Shaping a minibinder against a helical face of an imelysin family protein

A tryptophan was the most distinctive residue of this site, a broad indole ring at one edge of a helical surface that also carried acidic, aliphatic and small polar side chains. The target was an imelysin family protein from Mesorhizobium, possibly a single domain of it, and the binder was a 72-residue miniprotein. Every structure and binding outcome described here was predicted, and none was measured.

The target sequence: MGKAGRFAAQWASPGPDNPLYRDGSEAVTELMGAFINGLELVRDQRLKSFFGASPDEDKPKQAIYWRSGLTGAALAANLDGMNRLFQASNLGDALPKDERWIADSIEIQLVNGVAAAREASGPATEVLADSKRRAALEHFQLITSSLSNLFGTRLSGAFGLTAGFSSLDGD

The starting binder: MTFLERMVKHLKRVAEEGTGSDNVAQFKAYASSLVFDYNSKKDSMSESDKKLFEEAFETIKAFEKKLKKLSQ

Here is the predicted structure of the unmutated complex.
Amino acid sequence: MGKAGRFAAQWASPGPDNPLYRDGSEAVTELMGAFINGLELVRDQRLKSFFGASPDEDKPKQAIYWRSGLTGAALAANLDGMNRLFQASNLGDALPKDERWIADSIEIQLVNGVAAAREASGPATEVLADSKRRAALEHFQLITSSLSNLFGTRLSGAFGLTAGFSSLDGD
Amino acid sequence: MTFLERMVKHLKRVAEEGTGSDNVAQFKAYASSLVFDYNSKKDSMSESDKKLFEEAFETIKAFEKKLKKLSQ
Repeated sequence: MGKAGRFAAQWASPGPDNPLYRDGSEAVTELMGAFINGLELVRDQRLKSFFGASPDEDKPKQAIYWRSGLTGAALAANLDGMNRLFQASNLGDALPKDERWIADSIEIQLVNGVAAAREASGPATEVLADSKRRAALEHFQLITSSLSNLFGTRLSGAFGLTAGFSSLDGD
Repeated sequence: MTFLERMVKHLKRVAEEGTGSDNVAQFKAYASSLVFDYNSKKDSMSESDKKLFEEAFETIKAFEKKLKKLSQ
């Protein structure tokens, strides 16, 4: 089972005796913050650093791993890691039945985002010059914005959390 | 449910929720995903997949028409 399984078990049994947190609200709040901040890093730092509003505004050498051609793979790994953590958290099972669609939507968008980033493979200069691969990055950007809303508004709202997880640029 | 069935279900749910800016953004993400999936499969598509994509594109067309009306 490993660390993820042990973490998931402790997550599922919140309370004052749980070594990870004192009550379920604190644990959910911390995990939600991790997802929201991770999406902001991916979208607002790692993607926006090189992906412009138009090809004329692209900055391929500002992409992480632009020399090795691993920029798309890195973006995919970020979302794949988020999906693995989200599934291990079992947050979907903690939702009321009529709100479990939120977790289903999150999984779908994480899977789609991984696929989009993988389509944008190769050196950043080539990716941004290829209309199909650039379209995959546009798709990835749409997905990360969708995920930010799903976590920050829909999932947080379903758990009764405030929307105060705002970005690095202030609330 | 298959992955495609789940995507179409969410597309329809978002289309029914309305035309607020966050909702339009969600709709665009699903619509874009469905277009990419369609293009990857169109040479080897099952009959059930064909029906699902037809449902999705009808939903997309109807939603875009609604948005166009609002911009007039």

Residues numbered above 100 belong to the target, and the lower numbers to the binder. The binder's first helix lay along Trp101, Asp104 and Ile108, and its second ran from Asn149 toward His139. Each step altered the best design so far, called the incumbent, and was compared with it.

The first step put threonine in place of Ala25, which had no steady contact with the target. The variant's predicted affinity was higher than that of the starting design, and it became the incumbent. Thr25 packed against Ser145, so the larger side chain probably filled space that alanine had left empty.

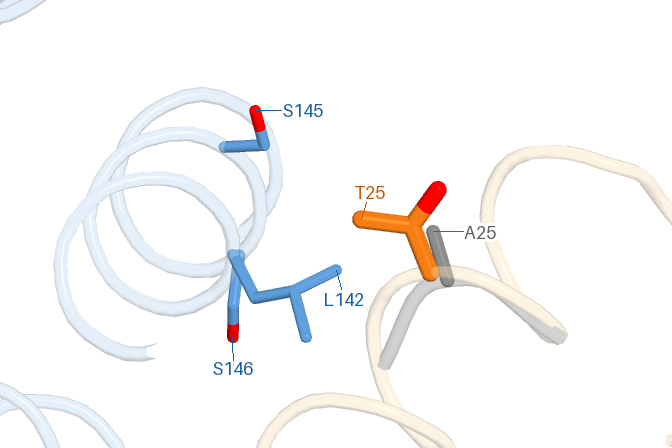
Threonine in place of Ala25 near Leu142, Ser145 and Ser146, with the old side chain gray, the new one orange and target residues blue. These views use one predicted model apiece and draw its polar contacts as dashes; the text counts only contacts that most of the models share.

Next came glutamate in place of Arg6, leucine in place of Arg13 and leucine in place of Phe36. Arg6 had formed salt bridges with Asp104 and Glu107 and leaned on Ile108, Arg13 had rested on Trp101, and Phe36 on Glu119 and His139. This mutant was expected to bind far less avidly than the incumbent. No reliable pose emerged. A carboxylate facing acidic residues was a plausible cause, though it was not tested alone.

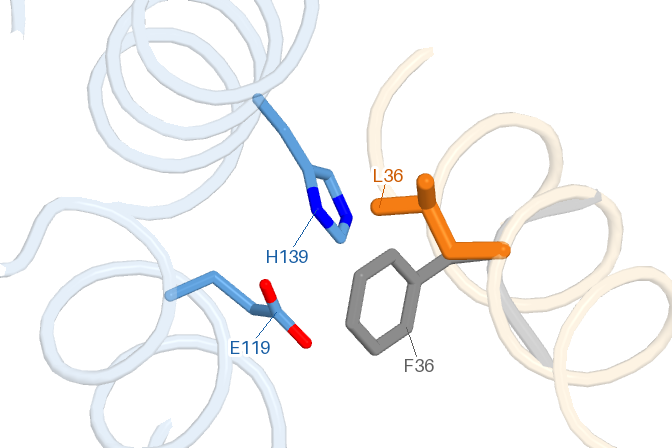
Leucine in place of Phe36, overlaid on the incumbent's pose beside Glu119 and His139.

The third step put methionine in place of Glu17, the salt-bridge partner of Arg154. With this substitution, the binder was predicted to bind about equally well, and the incumbent stayed. Met17 packed on Trp101, Asn23 gained a hydrogen bond to Arg154, and Arg13 no longer sat close to that like charge. These gains may have offset the lost ion pair.

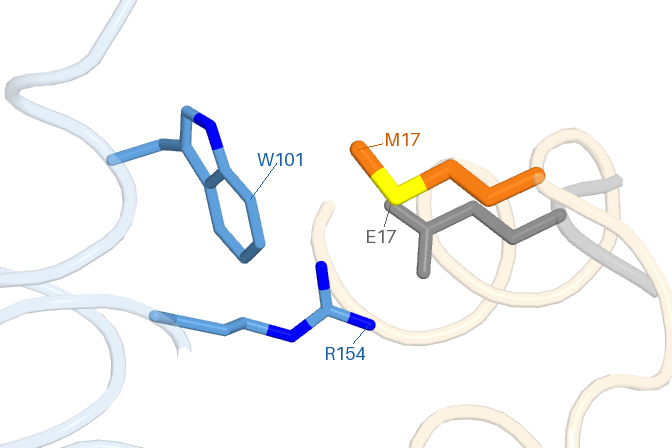
Methionine in place of Glu17, with Trp101 and Arg154.

Leucine was then tried in place of Arg6, tyrosine in place of His10 and phenylalanine in place of Arg13. His10 had hydrogen-bonded to Asp104 and touched Trp101 and Ser105, between the acid-bound Arg6 and the indole-bound Arg13. Modelled affinity was far lower than the incumbent's. Both new rings met Trp101 and Tyr10 kept the bond to Asp104, but Leu6 only grazed Ile108, and the second helix lost packing on Leu142 and Gln109. Aromatic contact apparently could not make up for those losses and the missing salt bridges.

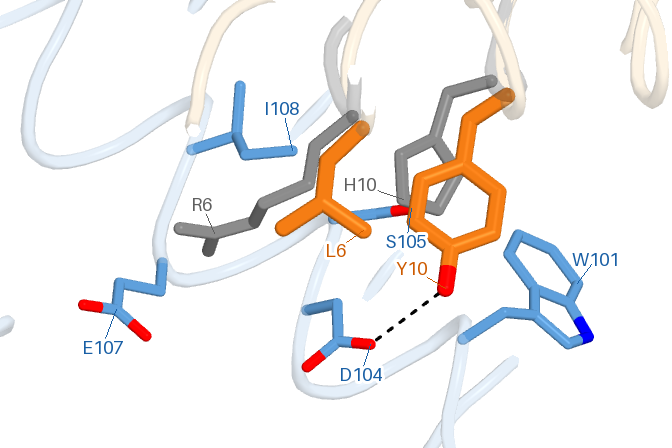
Tyrosine in place of His10 and leucine in place of Arg6, with Trp101, Asp104, Glu107 and Ile108.

The fifth step combined tyrosine in place of His10 and tryptophan in place of Arg13, both positions that touched Trp101, with glutamine in place of Ala29, which packed on Leu142. The mutant was expected to bind much less avidly. Its pose could not be settled, leaving crowding around the indole as only a conjecture.

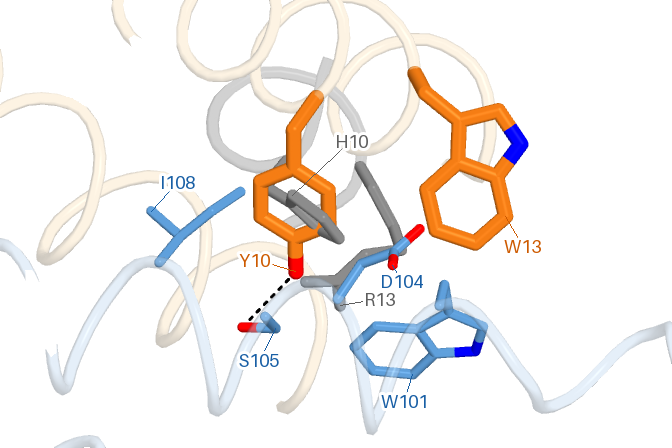
Tyrosine in place of His10 and tryptophan in place of Arg13, near Trp101, Asp104 and Ser105.

Lysine was next put in place of Ser21, which had no lasting target contact. The binder was predicted to bind about as well as before, and the change was not kept. Lys21 found no partner either, as might be expected outside the interface.

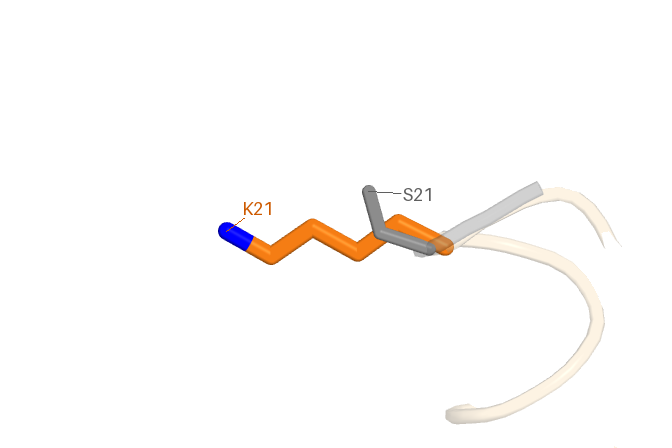
Lysine in place of Ser21, with no target residue near enough to be drawn.

The seventh step put alanine in place of Arg6, the partner of Asp104, Glu107 and Ile108. Computed affinity fell far below the incumbent's. Ala6 made no salt bridges and scarcely reached Ile108. This lone substitution showed how much the arginine mattered, presumably because its guanidinium matched the acids while its long stem covered the isoleucine.

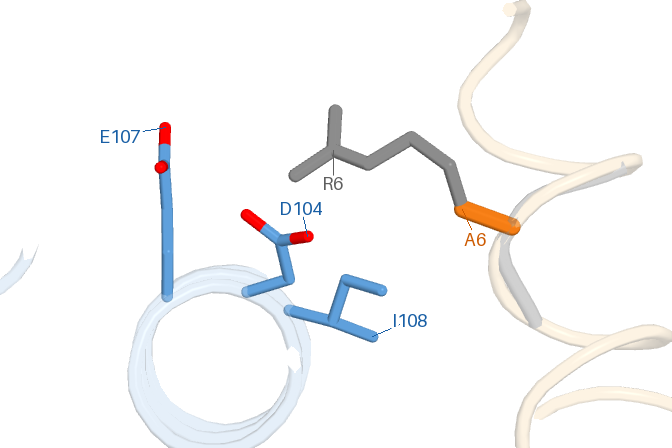
Alanine in place of Arg6, facing Asp104, Glu107 and Ile108.

Then came leucine in place of Phe3, phenylalanine in place of His10 and glutamate in place of Asp22. Phe3 had covered Ile108, Val111 and Asn112, while His10 and Asp22 had hydrogen-bonded to Asp104 and Asn149, respectively. The mutant was expected to bind far less avidly. Glu22 retained its bond, but Leu3 reached only Ile108, and Phe10 lay against Asp104 with no donor to offer. Either deficit could have contributed.

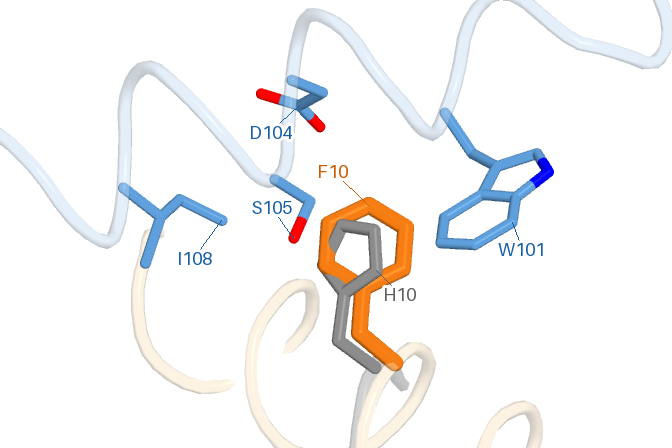
Phenylalanine in place of His10, among Trp101, Asp104, Ser105 and Ile108.

The ninth step put glycine in place of Arg6, threonine in place of Gln26 and leucine in place of Phe36. Gln26 had hydrogen-bonded to Ser146 and Asn149, Arg6 had held the acidic pair, and Phe36 had touched Glu119 and His139. With these changes, the binder was predicted to bind much worse. It adopted a different pose, with Thr26 bonded to Asn112 and Leu36 beside Asn149, Thr153 and Arg154, suggesting that the original arrangement had lost its anchors.

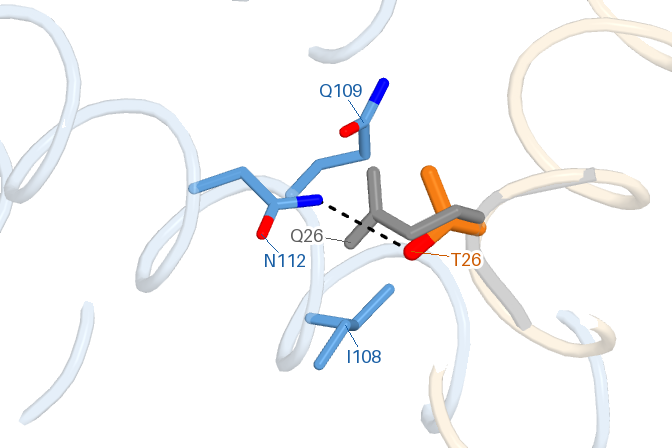
Threonine in place of Gln26, with the incumbent superimposed, near Ile108, Gln109 and Asn112.

Arginine was then tried in place of Lys28, which lay against Leu142. Predicted affinity was about the same, and the lysine stayed. Arg28 made the same contact, probably because either residue could supply an aliphatic stem.

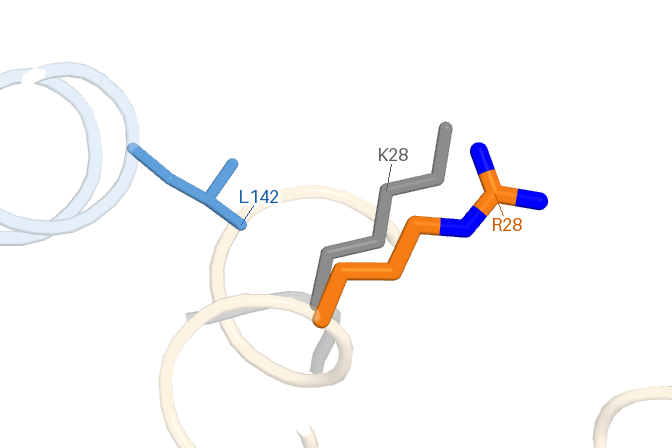
Arginine in place of Lys28, beside Leu142.

The eleventh step put aspartate in place of Phe3, the ring over Ile108, Val111 and Asn112. The mutant was expected to bind less avidly than the incumbent. Asp3 touched only Ile108, and Ala29 lost contact with Leu142. A short, charged side chain seemed a poor cover for this largely nonpolar patch.

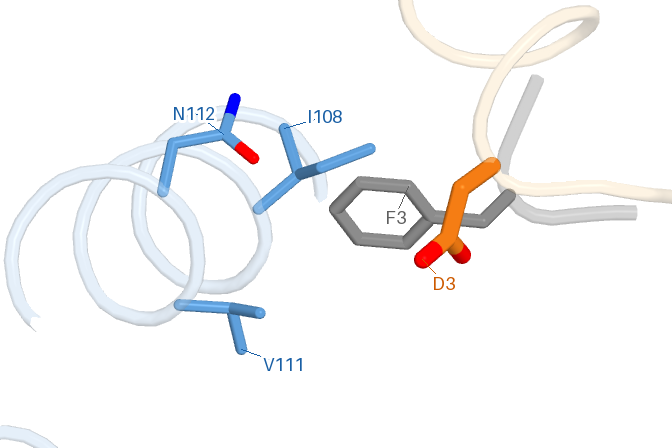
Aspartate in place of Phe3, with Ile108, Val111 and Asn112.

Glutamine in place of Ala29, the neighbour of Leu142, was next tried alone. The binder was predicted to bind about equally well, so alanine remained. Gln29 reached Gln109, Ile143 and Ser146, but Gln26, Tyr30 and Ser32 each gave up some packing, an apparently even exchange. This pointed to the substitutions at positions 10 and 13 as the likelier trouble in the fifth step.

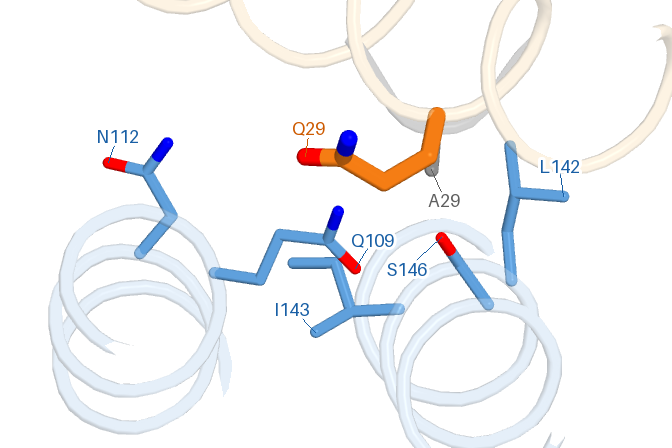
Glutamine in place of Ala29, among Gln109, Leu142, Ile143 and Ser146.

The thirteenth step put lysine in place of Met7, valine in place of Arg13 and asparagine in place of Ser32, residues that had packed on Ile108, Trp101 and His139, respectively. Modelled affinity was far lower. Lys7 kept Ile108 and bonded to Asn112, and Asn32 still met His139, but Val13 no longer reached the target. Phe3 also lost Asn112, and Ser33 its bond to His139. Uncovering the indole and placing a charge beside Ile108 were both possible costs.

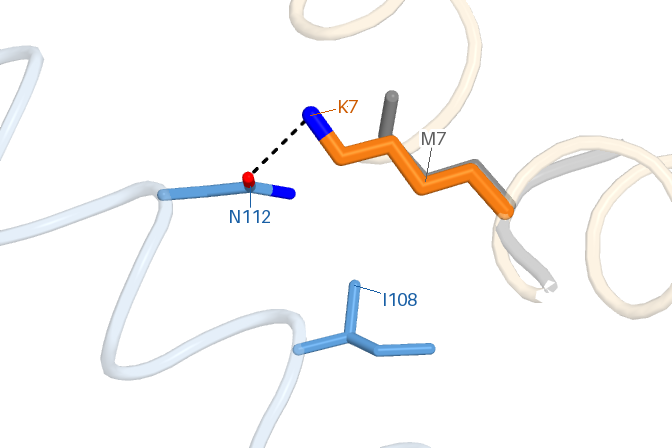
Lysine in place of Met7, with Ile108 and Asn112.

There followed glutamine in place of His10, methionine in place of Glu17 and asparagine in place of Phe36. The old residues had bonded to Asp104, paired with Arg154, and packed on Glu119 and His139, respectively. The mutant was expected to bind more avidly, and it became the incumbent with all three substitutions. Gln10 kept the bond to Asp104 and added one to the backbone of Trp101, Met17 packed on the indole, and Asn36 only brushed His139. Ala29 gained contacts with His139 and Ile143, and Tyr30 with Ile108. Since methionine alone had been neutral, the glutamine's bonding or a reseating of the second helix may have helped, but neither was isolated.

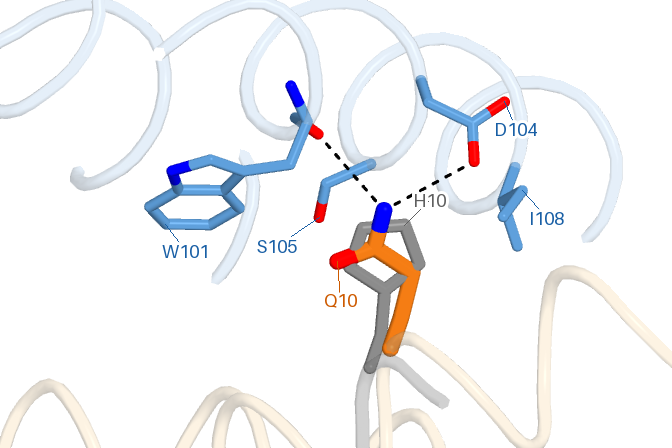
Glutamine in place of His10, with Trp101, Asp104, Ser105 and Ile108.

The fifteenth step put aspartate in place of Met7, lysine in place of Arg13 and alanine in place of Ser32, which had rested on Ile108, Trp101 and His139, respectively. The binder was predicted to bind far worse than the new incumbent. Lys13 and Ala32 preserved their contacts, whereas Asp7 bonded to Asn112 and left Ile108. The loss of nonpolar packing was a likely contributor.

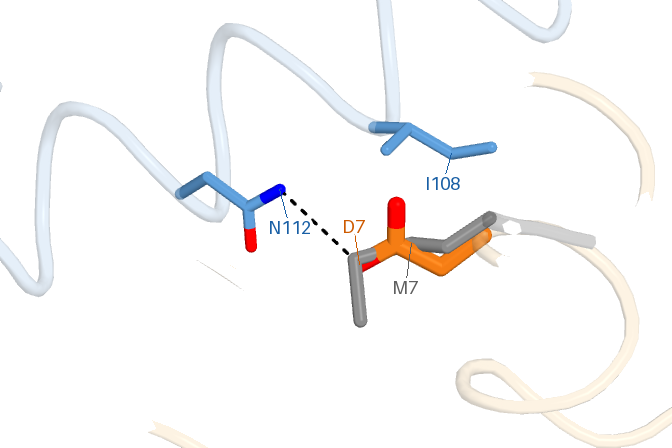
Aspartate in place of Met7, near Ile108 and Asn112.

Asparagine was then put in place of Gln10, valine in place of Met17 and serine in place of Asp22. The first two positions had engaged Trp101, and the third had bonded to Asn149. Computed affinity was much lower. Asn10 held Asp104 but missed the Trp101 backbone, Val17 left the indole and barely met Arg154, and Ser22 bonded to Asp171 instead of Asn149. The shorter side chains seemingly lacked the necessary reach.

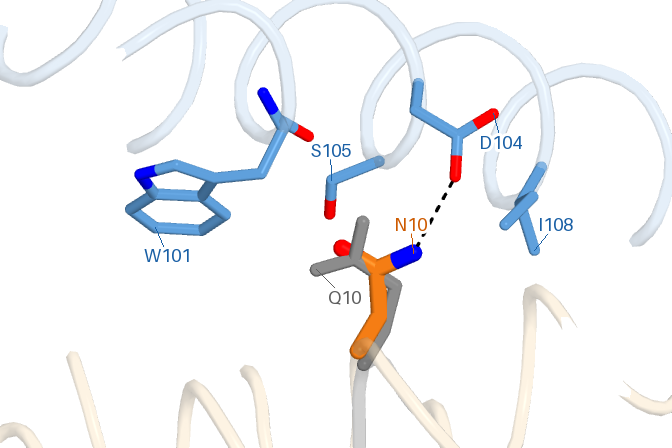
Asparagine in place of Gln10, with Trp101, Asp104 and Ser105.

The seventeenth step put glutamine in place of Met17, isoleucine in place of Thr25 and glutamate in place of Gln26. Met17 had touched Trp101, Thr25 had packed on Leu142, Ser145 and Ser146, and Gln26 had bonded to Asn149. The mutant was expected to bind about as avidly as the incumbent, which was retained. Gln17 kept the indole contact and bonded to Arg154, Ile25 kept Leu142 and Ser145, and Glu26 bonded to Ser105. These new bonds may have balanced those that positions 22 and 26 lost with Asn149.

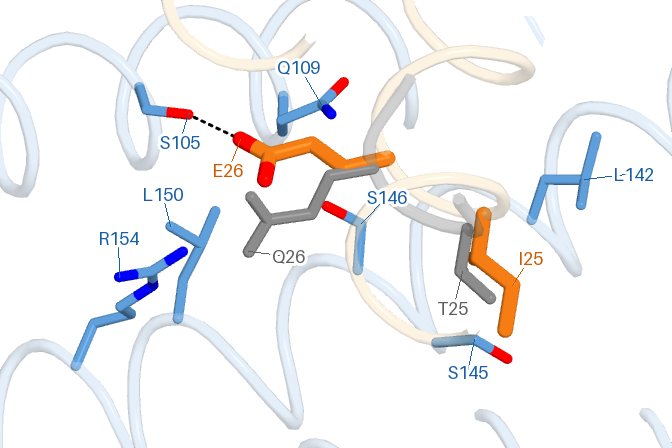
Glutamate in place of Gln26 and isoleucine in place of Thr25, with Ser105, Leu142, Ser145 and Ser146.

Another step put tryptophan in place of Phe3, phenylalanine in place of Asp22 and leucine in place of Lys28. The old residues had covered the Ile108 patch, bonded to Asn149 and touched Leu142, respectively. The binder was predicted to bind far worse. No dependable pose was obtained, so there were no contacts to explain the result.

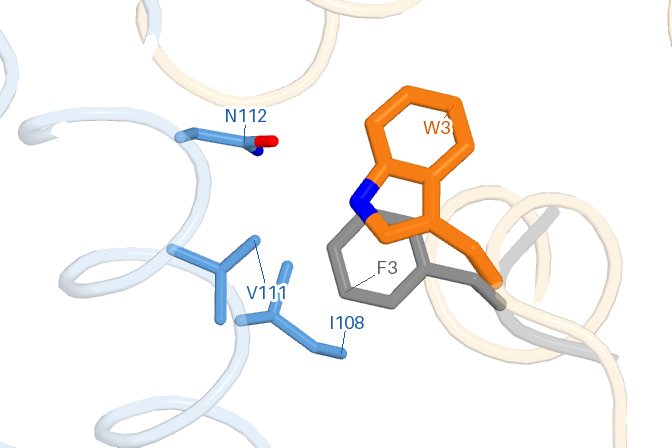
Tryptophan in place of Phe3, overlaid on the incumbent's pose beside Ile108, Val111 and Asn112.

The best design overall was that of the fourteenth step, carrying Gln10, Met17, Thr25 and Asn36. Its interface was modelled with confidence, and it was predicted to bind better than the starting design.

The final sequence: MTFLERMVKQLKRVAEMGTGSDNVTQFKAYASSLVNDYNSKKDSMSESDKKLFEEAFETIKAFEKKLKKLSQ

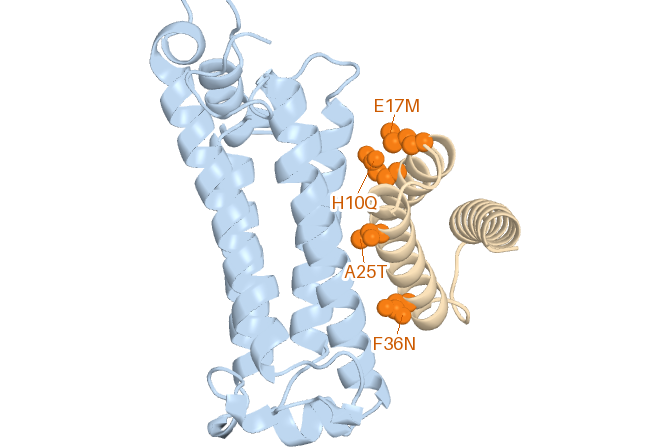
The final complex, with the target pale blue, the binder pale orange and the side chains that differ from the start as orange spheres.

For this target, the predictions most clearly favored arginine at binder position 6, against Asp104 and Glu107, and phenylalanine at 3, over Ile108 and Val111. On evidence from combined substitutions, they also favored methionine at 7 against Ile108, glutamine at 10 reaching both Asp104 and the Trp101 backbone, and arginine at 13 on the indole. Position 17 accepted glutamate, methionine or glutamine, all long side chains. On the second helix, threonine was preferred to alanine at 25, beside Ser145, while Asp22 and Gln26 supplied hydrogen bonds to Asn149, Tyr30 to Ser105, and Ser33 to Asn112 and His139. Positions 21, 28 and 29 tolerated the substitutions tried. The predictions argued against removing Arg6 or putting an acid at 3 and, less directly, against charges at 7, phenylalanine or tyrosine at 10, and shorter side chains around Trp101.